Editing a helical minibinder against a Flavobacterium DUF2383 protein

The target is a DUF2383 domain-containing protein from Flavobacterium, possibly one domain of a longer chain. The binder is a three-helix protein of 69 residues.

Target sequence: MNPEIAINVLNSFIIINNDRIERYKVASRDITNYSLKKAFENFQKTSQKCKMELSKEIIKLGGTPLQDKSSFNSVSKFWLAVKNNFIYKDIKKLISSCEINENEVMKTYYDTIYSNRDLLTDNQQLMLSEQYFSINTEHYEIKSFKDNFFISAV

Starting binder: DKEFKERLKRFTKKVKSYPSETLEEMLEYFIKRLKESDDDDDDSFAKELRKYIKVIKKILKKNKKKKKQ

Co-folded model of the target and the binder:
């Protein structure tokens, strides 16, 4: 087994979860709808749990977790949606941006697990798969909020 | 073995709250992974995947019965 490859793969998921936490942290500041704000706080907790699991596995492999690294480009694009909601009360664009970001997270999770399936242990693959489906469930929560806000505009 | 049984119990409890869409995607994913594990019935990973698949199928079957009622 080559632990360096596994450590690099697991750290890429830490970065994804750091980005996710930052996006929902910023978005939750500007939300007045309690159910949506609570959901965004729960999504942050889910990604914090994922980071904890990833960090434990990286340390077990002899690596160093990238606990505070974020992707600049992903977070910067999301700030425009937050600004538009704050200035223009455009909750629909904020929720749509969240849905797009969740699709990108899920695609990256799936593609990265698949591309590296022969280089990860069975337990590592199961851990990542469970993280993927936890996020997938929250993606469907975002879709439900999107439907509710678009329906109420009719 | 005992650690797996506890993990399976936690998995079962967690996925009972998942929407049917997520459960259907999980089922397809685990079936695909089982096919890729070379069809070795003595493979402990394949045995674990079959147990996860069985749990998901059971929950989906119960969800269909609730919709018919």
């Amino acid at each position: 087994m080559n632990p360096e490859i596994a450590i690099n793969v697991l750290n890429s998921f830490i970065i994804i979860n750091n980005d996710r936490i930052e996006r929902y942290k910023v978005a939750s500041r500007d939300i007045t709808n309690y159910s949506l704000k609570k959901a965004f706080e729960n999504f942050q907790k889910t990604s914090q749990k994922c980071k904890m699991e990833l960090s434990k596995e990286i340390i077990k492999l002899g690596g160093t977790p990238l606990q505070d690294k974020s992707s600049f480009n992903s977070v910067s694009k999301f700030w425009l949606a937050v600004k538009n909601n704050f200035i223009y009360k455009d909750i629909k664009k904020l929720i749509s941006s969240c849905e797009i970001n969740e699709n990108e997270v899920m695609k990256t999770y799936y593609d990265t697990i698949y591309s590296n399936r022969d280089l990860l242990t069975d337990n590592q693959q199961l851990m990542l798969s469970e993280q993927y489906f936890s996020i997938n469930t929250e993606h469907y929560e975002i879709k439900s909020f999107k439907d509710n806000f678009f329906i109420s505009a009719v | 073995d005992k650690e797996f049984k506890e993990r399976l119990k936690r998995f079962t409890k967690k996925v009972k709250s998942y929407p049917s869409e997520t459960l259907e995607e999980m089922l397809e994913y685990f079936i695909k992974r089982l096919k890729e594990s070379d069809d070795d019935d003595d493979d402990s990973f394949a045995k674990e995947l079959r147990k996860y698949i069985k749990v998901i199928k059971k929950i989906l079957k119960k969800n269909k019965k609730k919709k018919k009622q």

The site is a helical surface running from target Y110 to Y140, where exposed aromatics and L126 lie among polar and charged side chains. All structures and outcomes here are computed and have not been checked by measurement. Each round edits the running best, which is initially the starting binder.

The first round tries F45A, which would seem to lower predicted affinity. Binder F45, in helix 3, rests against target D122 and L126, and the variant has no reliably modelled placement. Alanine probably leaves the greasy leucine poorly covered.

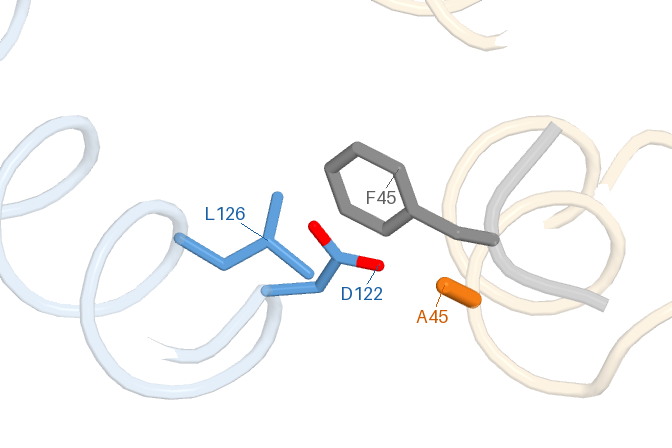
F45A beside target D122 and L126, with the old side chain gray, the new one orange and target residues blue. Each close-up shows one of several predicted models, with close polar atoms joined by dashes; the discussion ignores those that don't recur across predictions.

With R7H, predicted binding deteriorates. The helix 1 arginine only grazes target N123, and the histidine variant cannot be placed with confidence. So faint a contact does little to explain the loss.

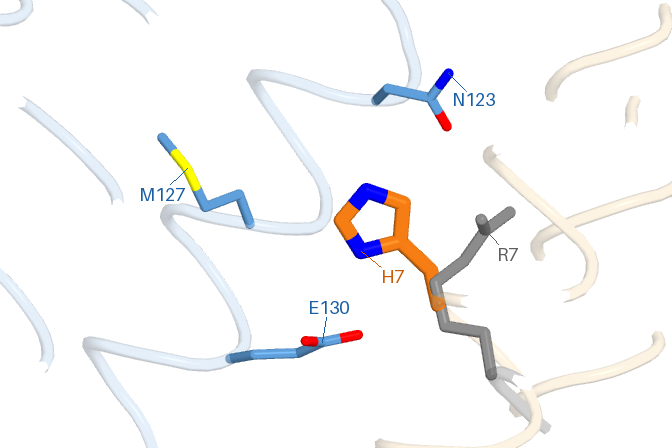
R7H with target N123, M127 and E130.

Together, R33L and K66A seem to hurt predicted binding badly, leaving the binding mode uncertain. Binder R33, in helix 2, donates a hydrogen bond to target Q125, which leucine cannot do, while K66 in helix 3 has no lasting contact. R33L is the likelier cause, though it is not tested alone.

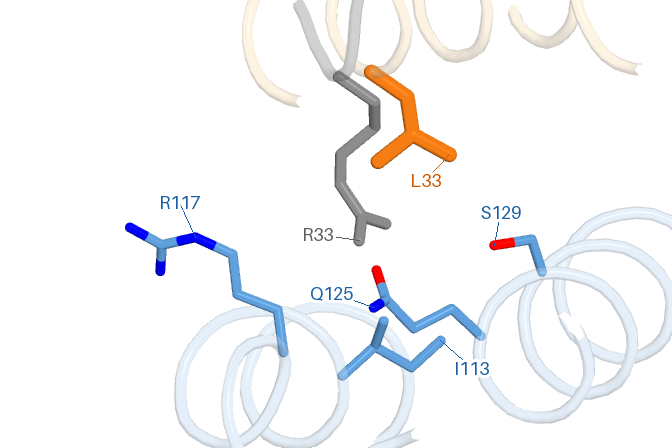
R33L with target I113, R117, Q125 and S129.

R7Q appears to raise predicted affinity. The neutral glutamine brushes target L126 and E130 as well as N123. Elsewhere, binder F30 meets target S129 and F45 reaches target Q125, although binder E48 nears the similarly charged target D122. The gain may reflect a small resettling of the interface. R7Q joins the running best.

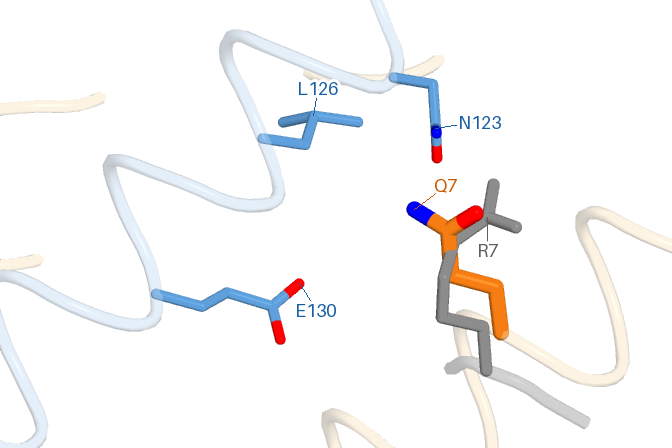
R7Q with target N123, L126 and E130.

For S44K with F45A, predicted binding deteriorates sharply and no dependable complex emerges. These helix 3 edits remove both a serine that hydrogen-bonds to target D122 and the ring covering target D122, Q125 and L126. Any attraction between lysine and aspartate appears unable to compensate.

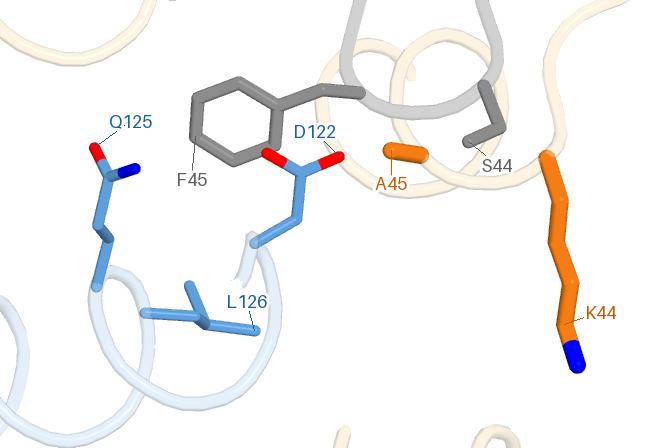
S44K and F45A with target D122, Q125 and L126.

S37K with F45L seems very harmful to predicted binding, and the model cannot settle on an arrangement. Binder S37 lies in a loop without steady target contact. Leucine keeps position 45 hydrophobic but may cover target L126 less well than a flat ring. Either edit could be responsible.

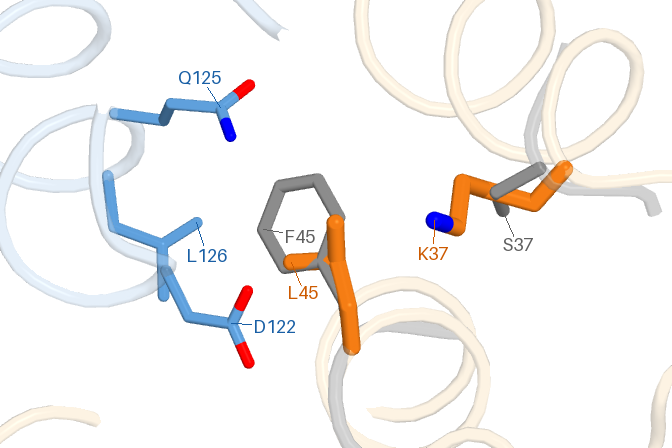
S37K and F45L laid onto the earlier design's pose, with target D122, Q125 and L126.

Y52M would seem to leave predicted affinity far lower, with the binder's position in doubt. This helix 3 tyrosine leans on target L126 and E130 and hydrogen-bonds to the glutamate. Methionine offers a nonpolar surface but neither the ring nor the hydroxyl.

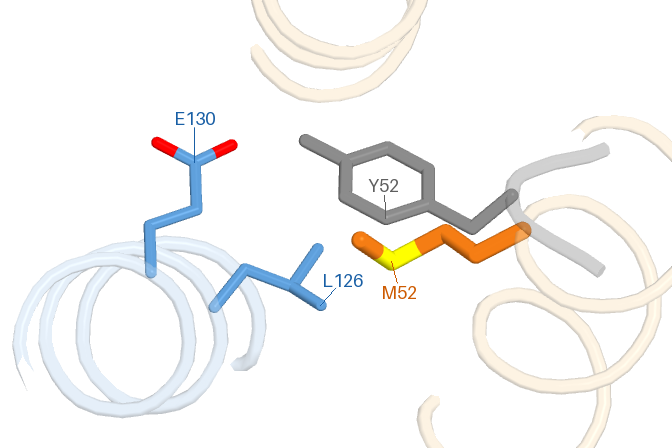
Y52M with target L126 and E130.

With P19N and E25D, predicted binding improves. In the loop before helix 2, proline lies against target T137, whereas asparagine hydrogen-bonds to it and touches target Y140. The shorter aspartate in helix 2 keeps glutamate's hydrogen bonds to target N136 and Y140. Binder K14 and Y18 lose their bonds to target S134, while T22 gains packing on target T137. The edits cannot be credited separately, and both are carried forward.

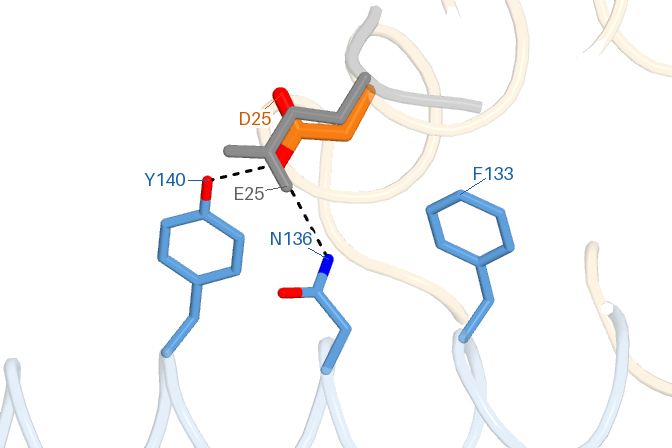
E25D with target F133, N136 and Y140.

K14Y with E21F seems to damage predicted binding severely, yielding no trustworthy placement. Binder K14, in helix 1, sits near the like charge of target K49, and E21, in helix 2, lies against target Y140. Removing a repulsion and adding an aromatic partner sound attractive, but the rings may fit these positions poorly.

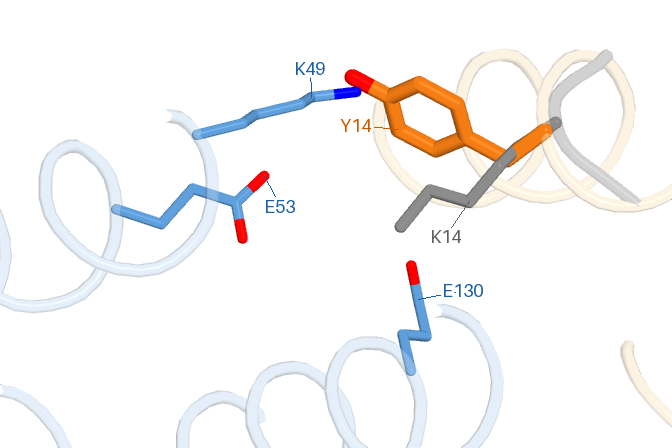
K14Y laid onto the earlier design's pose, with target K49, E53 and E130.

For M26L with Y29E, both in helix 2, predicted binding falls steeply and the complex becomes uncertain. Binder M26 touches target F133, while Y29 spans target Y110, S129 and F133 and hydrogen-bonds to the serine. A charge between two aromatic rings is a plausible cause, though branched leucine may also contribute.

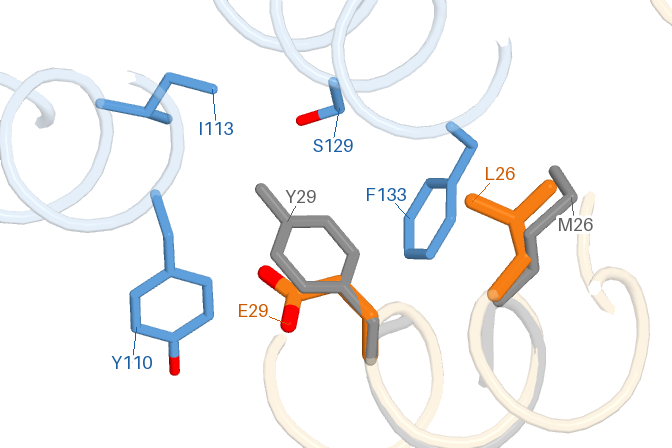
M26L and Y29E laid onto the earlier design's pose, with target Y110, I113, S129 and F133.

T22A with F30Y, also in helix 2, appears to raise predicted affinity. Alanine gives up threonine's contact with target F133 and its hydrogen bond to T137, nestling against T137 and Y140. Binder N19 gains a bond to the target T137 backbone, perhaps because the smaller neighbor allows a closer approach. The new Y30 retains packing on target S129 and adds a hydrogen bond as binder Y29 loses its own. Binder K14 also leaves target K49, and F45 leaves target Q125. The pair enters the running best, with the credit undivided.

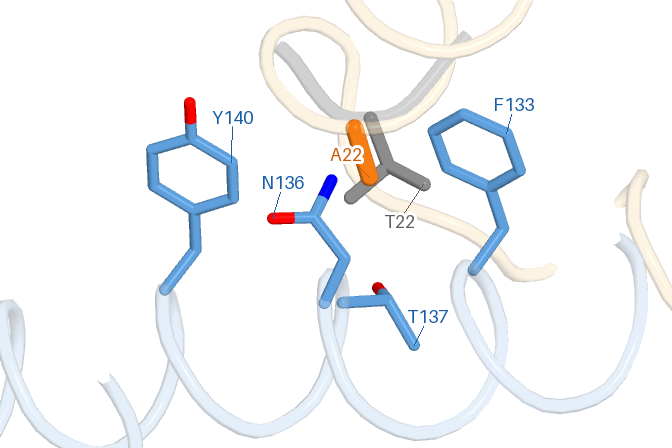
T22A with target F133, N136, T137 and Y140.

Combining Y18W with Y52M weakens predicted binding. In the loop after helix 1, tryptophan touches target F133, S134 and T137, just as tyrosine does. Methionine still reaches target L126 but loses both packing and hydrogen bonding to E130, which may account for the decline.

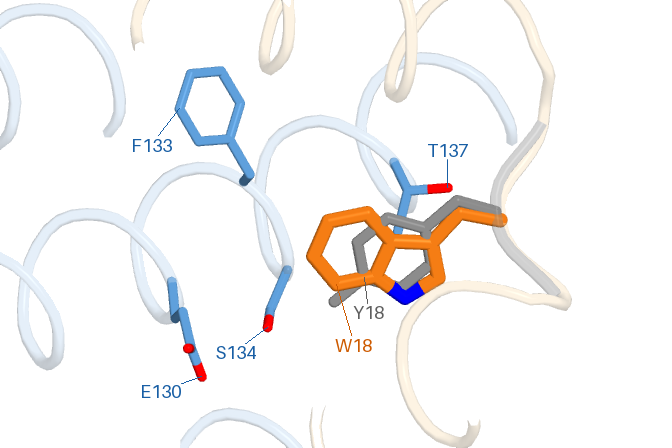
Y18W with target E130, F133, S134 and T137.

Y18W alone seems not to matter for predicted binding. The larger ring keeps the same partners, and binder Y30 picks up target L126 to no evident benefit. This points to Y52M as the liability in the previous round. The running best keeps Y18.

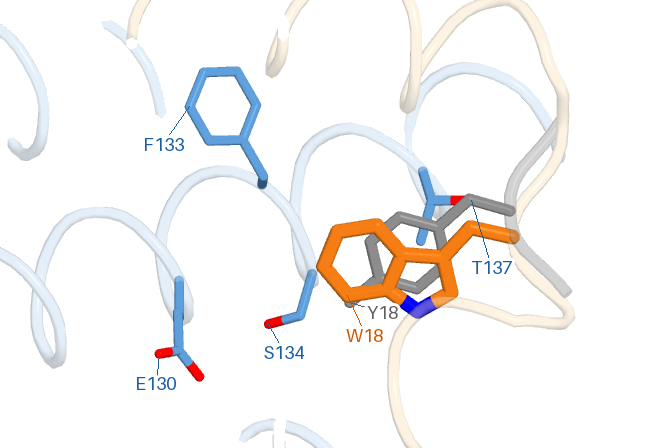
Y18W, made alone, with target E130, F133, S134 and T137.

E21P would seem to leave predicted affinity about where it was, and it is not adopted. Proline lies against target Y140 as glutamate does, suggesting that the charge is dispensable. Proline is also often tolerated near the start of a helix, as here.

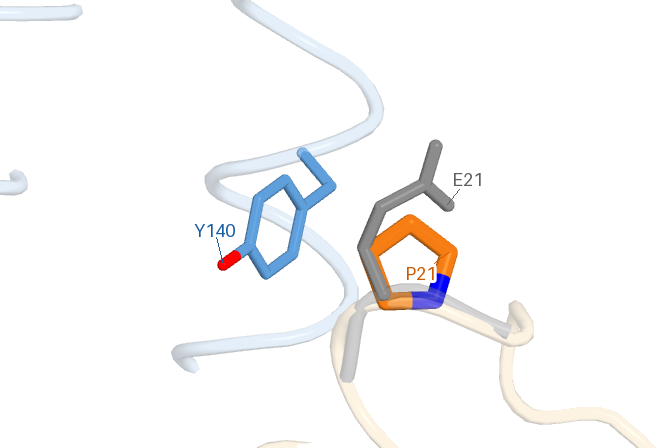
E21P with target Y140.

With F4L and E21P together, predicted binding deteriorates. Proline again touches target Y140, and leucine in helix 1 meets target N123, where phenylalanine has no persistent contact. Since E21P alone is neutral, F4L is the likely cause, although its added contact does not explain why.

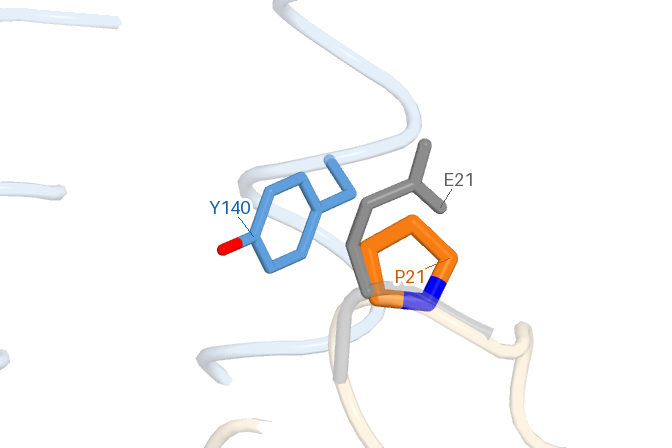
E21P, from the variant with F4L, beside target Y140.

Y18W with K58R seems to make little difference to predicted binding, and neither is kept. Tryptophan again covers target F133, S134 and T137. Position 58 in helix 3 stays positive and does not engage the target with either side chain.

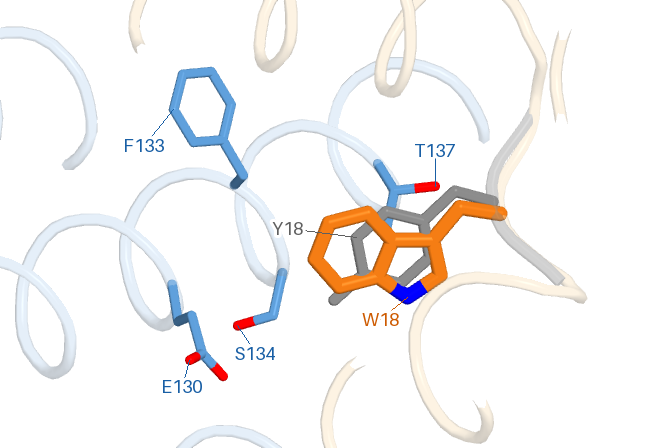
Y18W, from the variant with K58R, beside target E130, F133, S134 and T137.

Y29W appears to lower predicted affinity. Both rings touch target Y110, S129 and F133, so the contacts offer no clear reason. The bulkier indole may simply fit less comfortably.

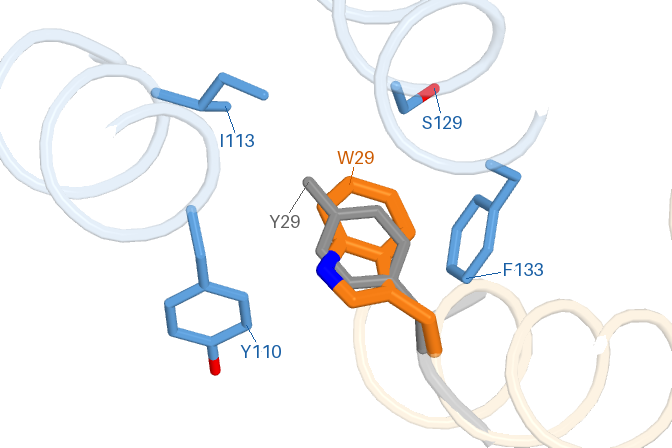
Y29W with target Y110, I113, S129 and F133.

With Y18W and K66A, predicted binding stays about the same, and the running best stands. Tryptophan keeps its usual partners, binder Y30 again reaches target L126, and position 66 remains clear of the target. This strengthens the suspicion that R33L causes the loss in its pairing with K66A.

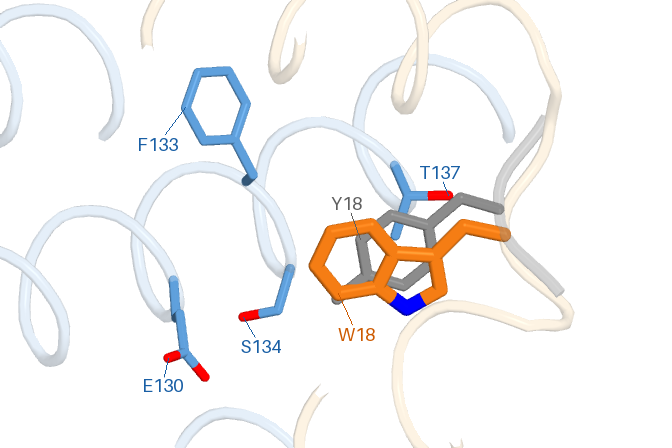
Y18W, from the variant with K66A, beside target E130, F133, S134 and T137.

Y29W with S37K seems to hurt predicted binding greatly. Tryptophan adds target I113 to its partners and lysine just reaches target D122, but binder E48 loses contact with target L126. The drop exceeds that for Y29W alone, suggesting that S37K adds harm despite approaching an opposite charge.

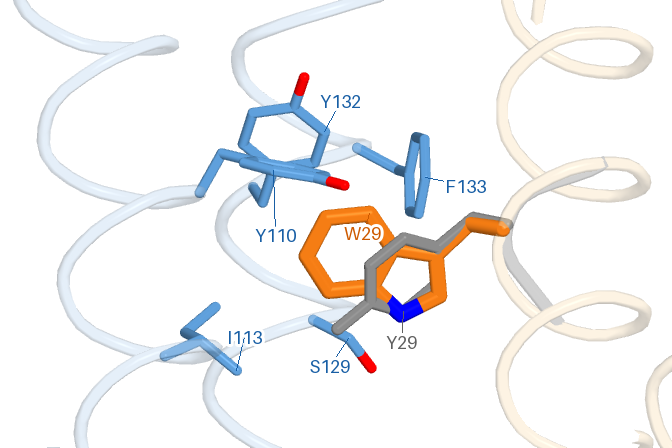
Y29W with target Y110, I113, S129, Y132 and F133.

The best design overall carries R7Q, P19N, T22A, E25D and F30Y. It is predicted to bind far better than the starting binder, with a confidently modelled interface.

Final binder: DKEFKEQLKRFTKKVKSYNSEALEDMLEYYIKRLKESDDDDDDSFAKELRKYIKVIKKILKKNKKKKKQ

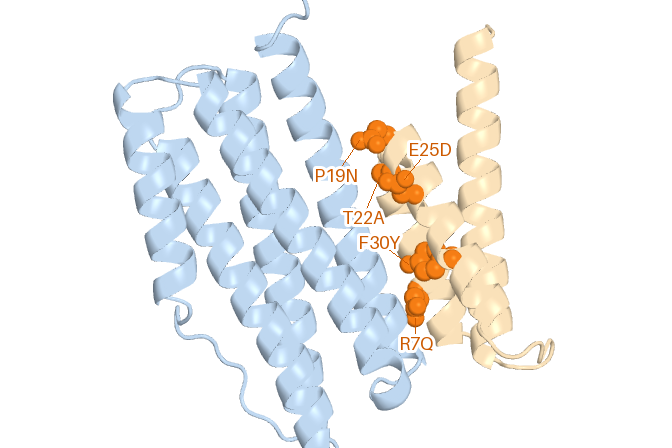
The final complex, with the target pale blue, the binder pale orange and side chains that differ from the start as orange spheres.

The predictions favor a binder that covers the target's exposed hydrophobic side chains and hydrogen-bonds to their polar neighbors. Around target L126, they favor the rings of binder F45 and Y52, with the tyrosine also bonding to target E130. That glutamate additionally packs against binder F11 and forms a salt bridge with K14. Target F133 is covered by binder Y18, M26 and Y29, and tyrosine is preferred to tryptophan at 29, though either serves at 18.

Near target N136, T137 and Y140, the favored combination is compact: binder N19 and D25 for hydrogen bonds and A22 for close packing. Binder Y30, K32 and R33 supply hydrogen bonds to target S129, Y110 and Q125 respectively, and glutamine is preferred at binder position 7. The predictions argue against stripping the rings from binder positions 45 and 52 and, less directly, against charge at 29, leucine at 4 or 33, lysine at 37 and paired aromatics at 14 and 21.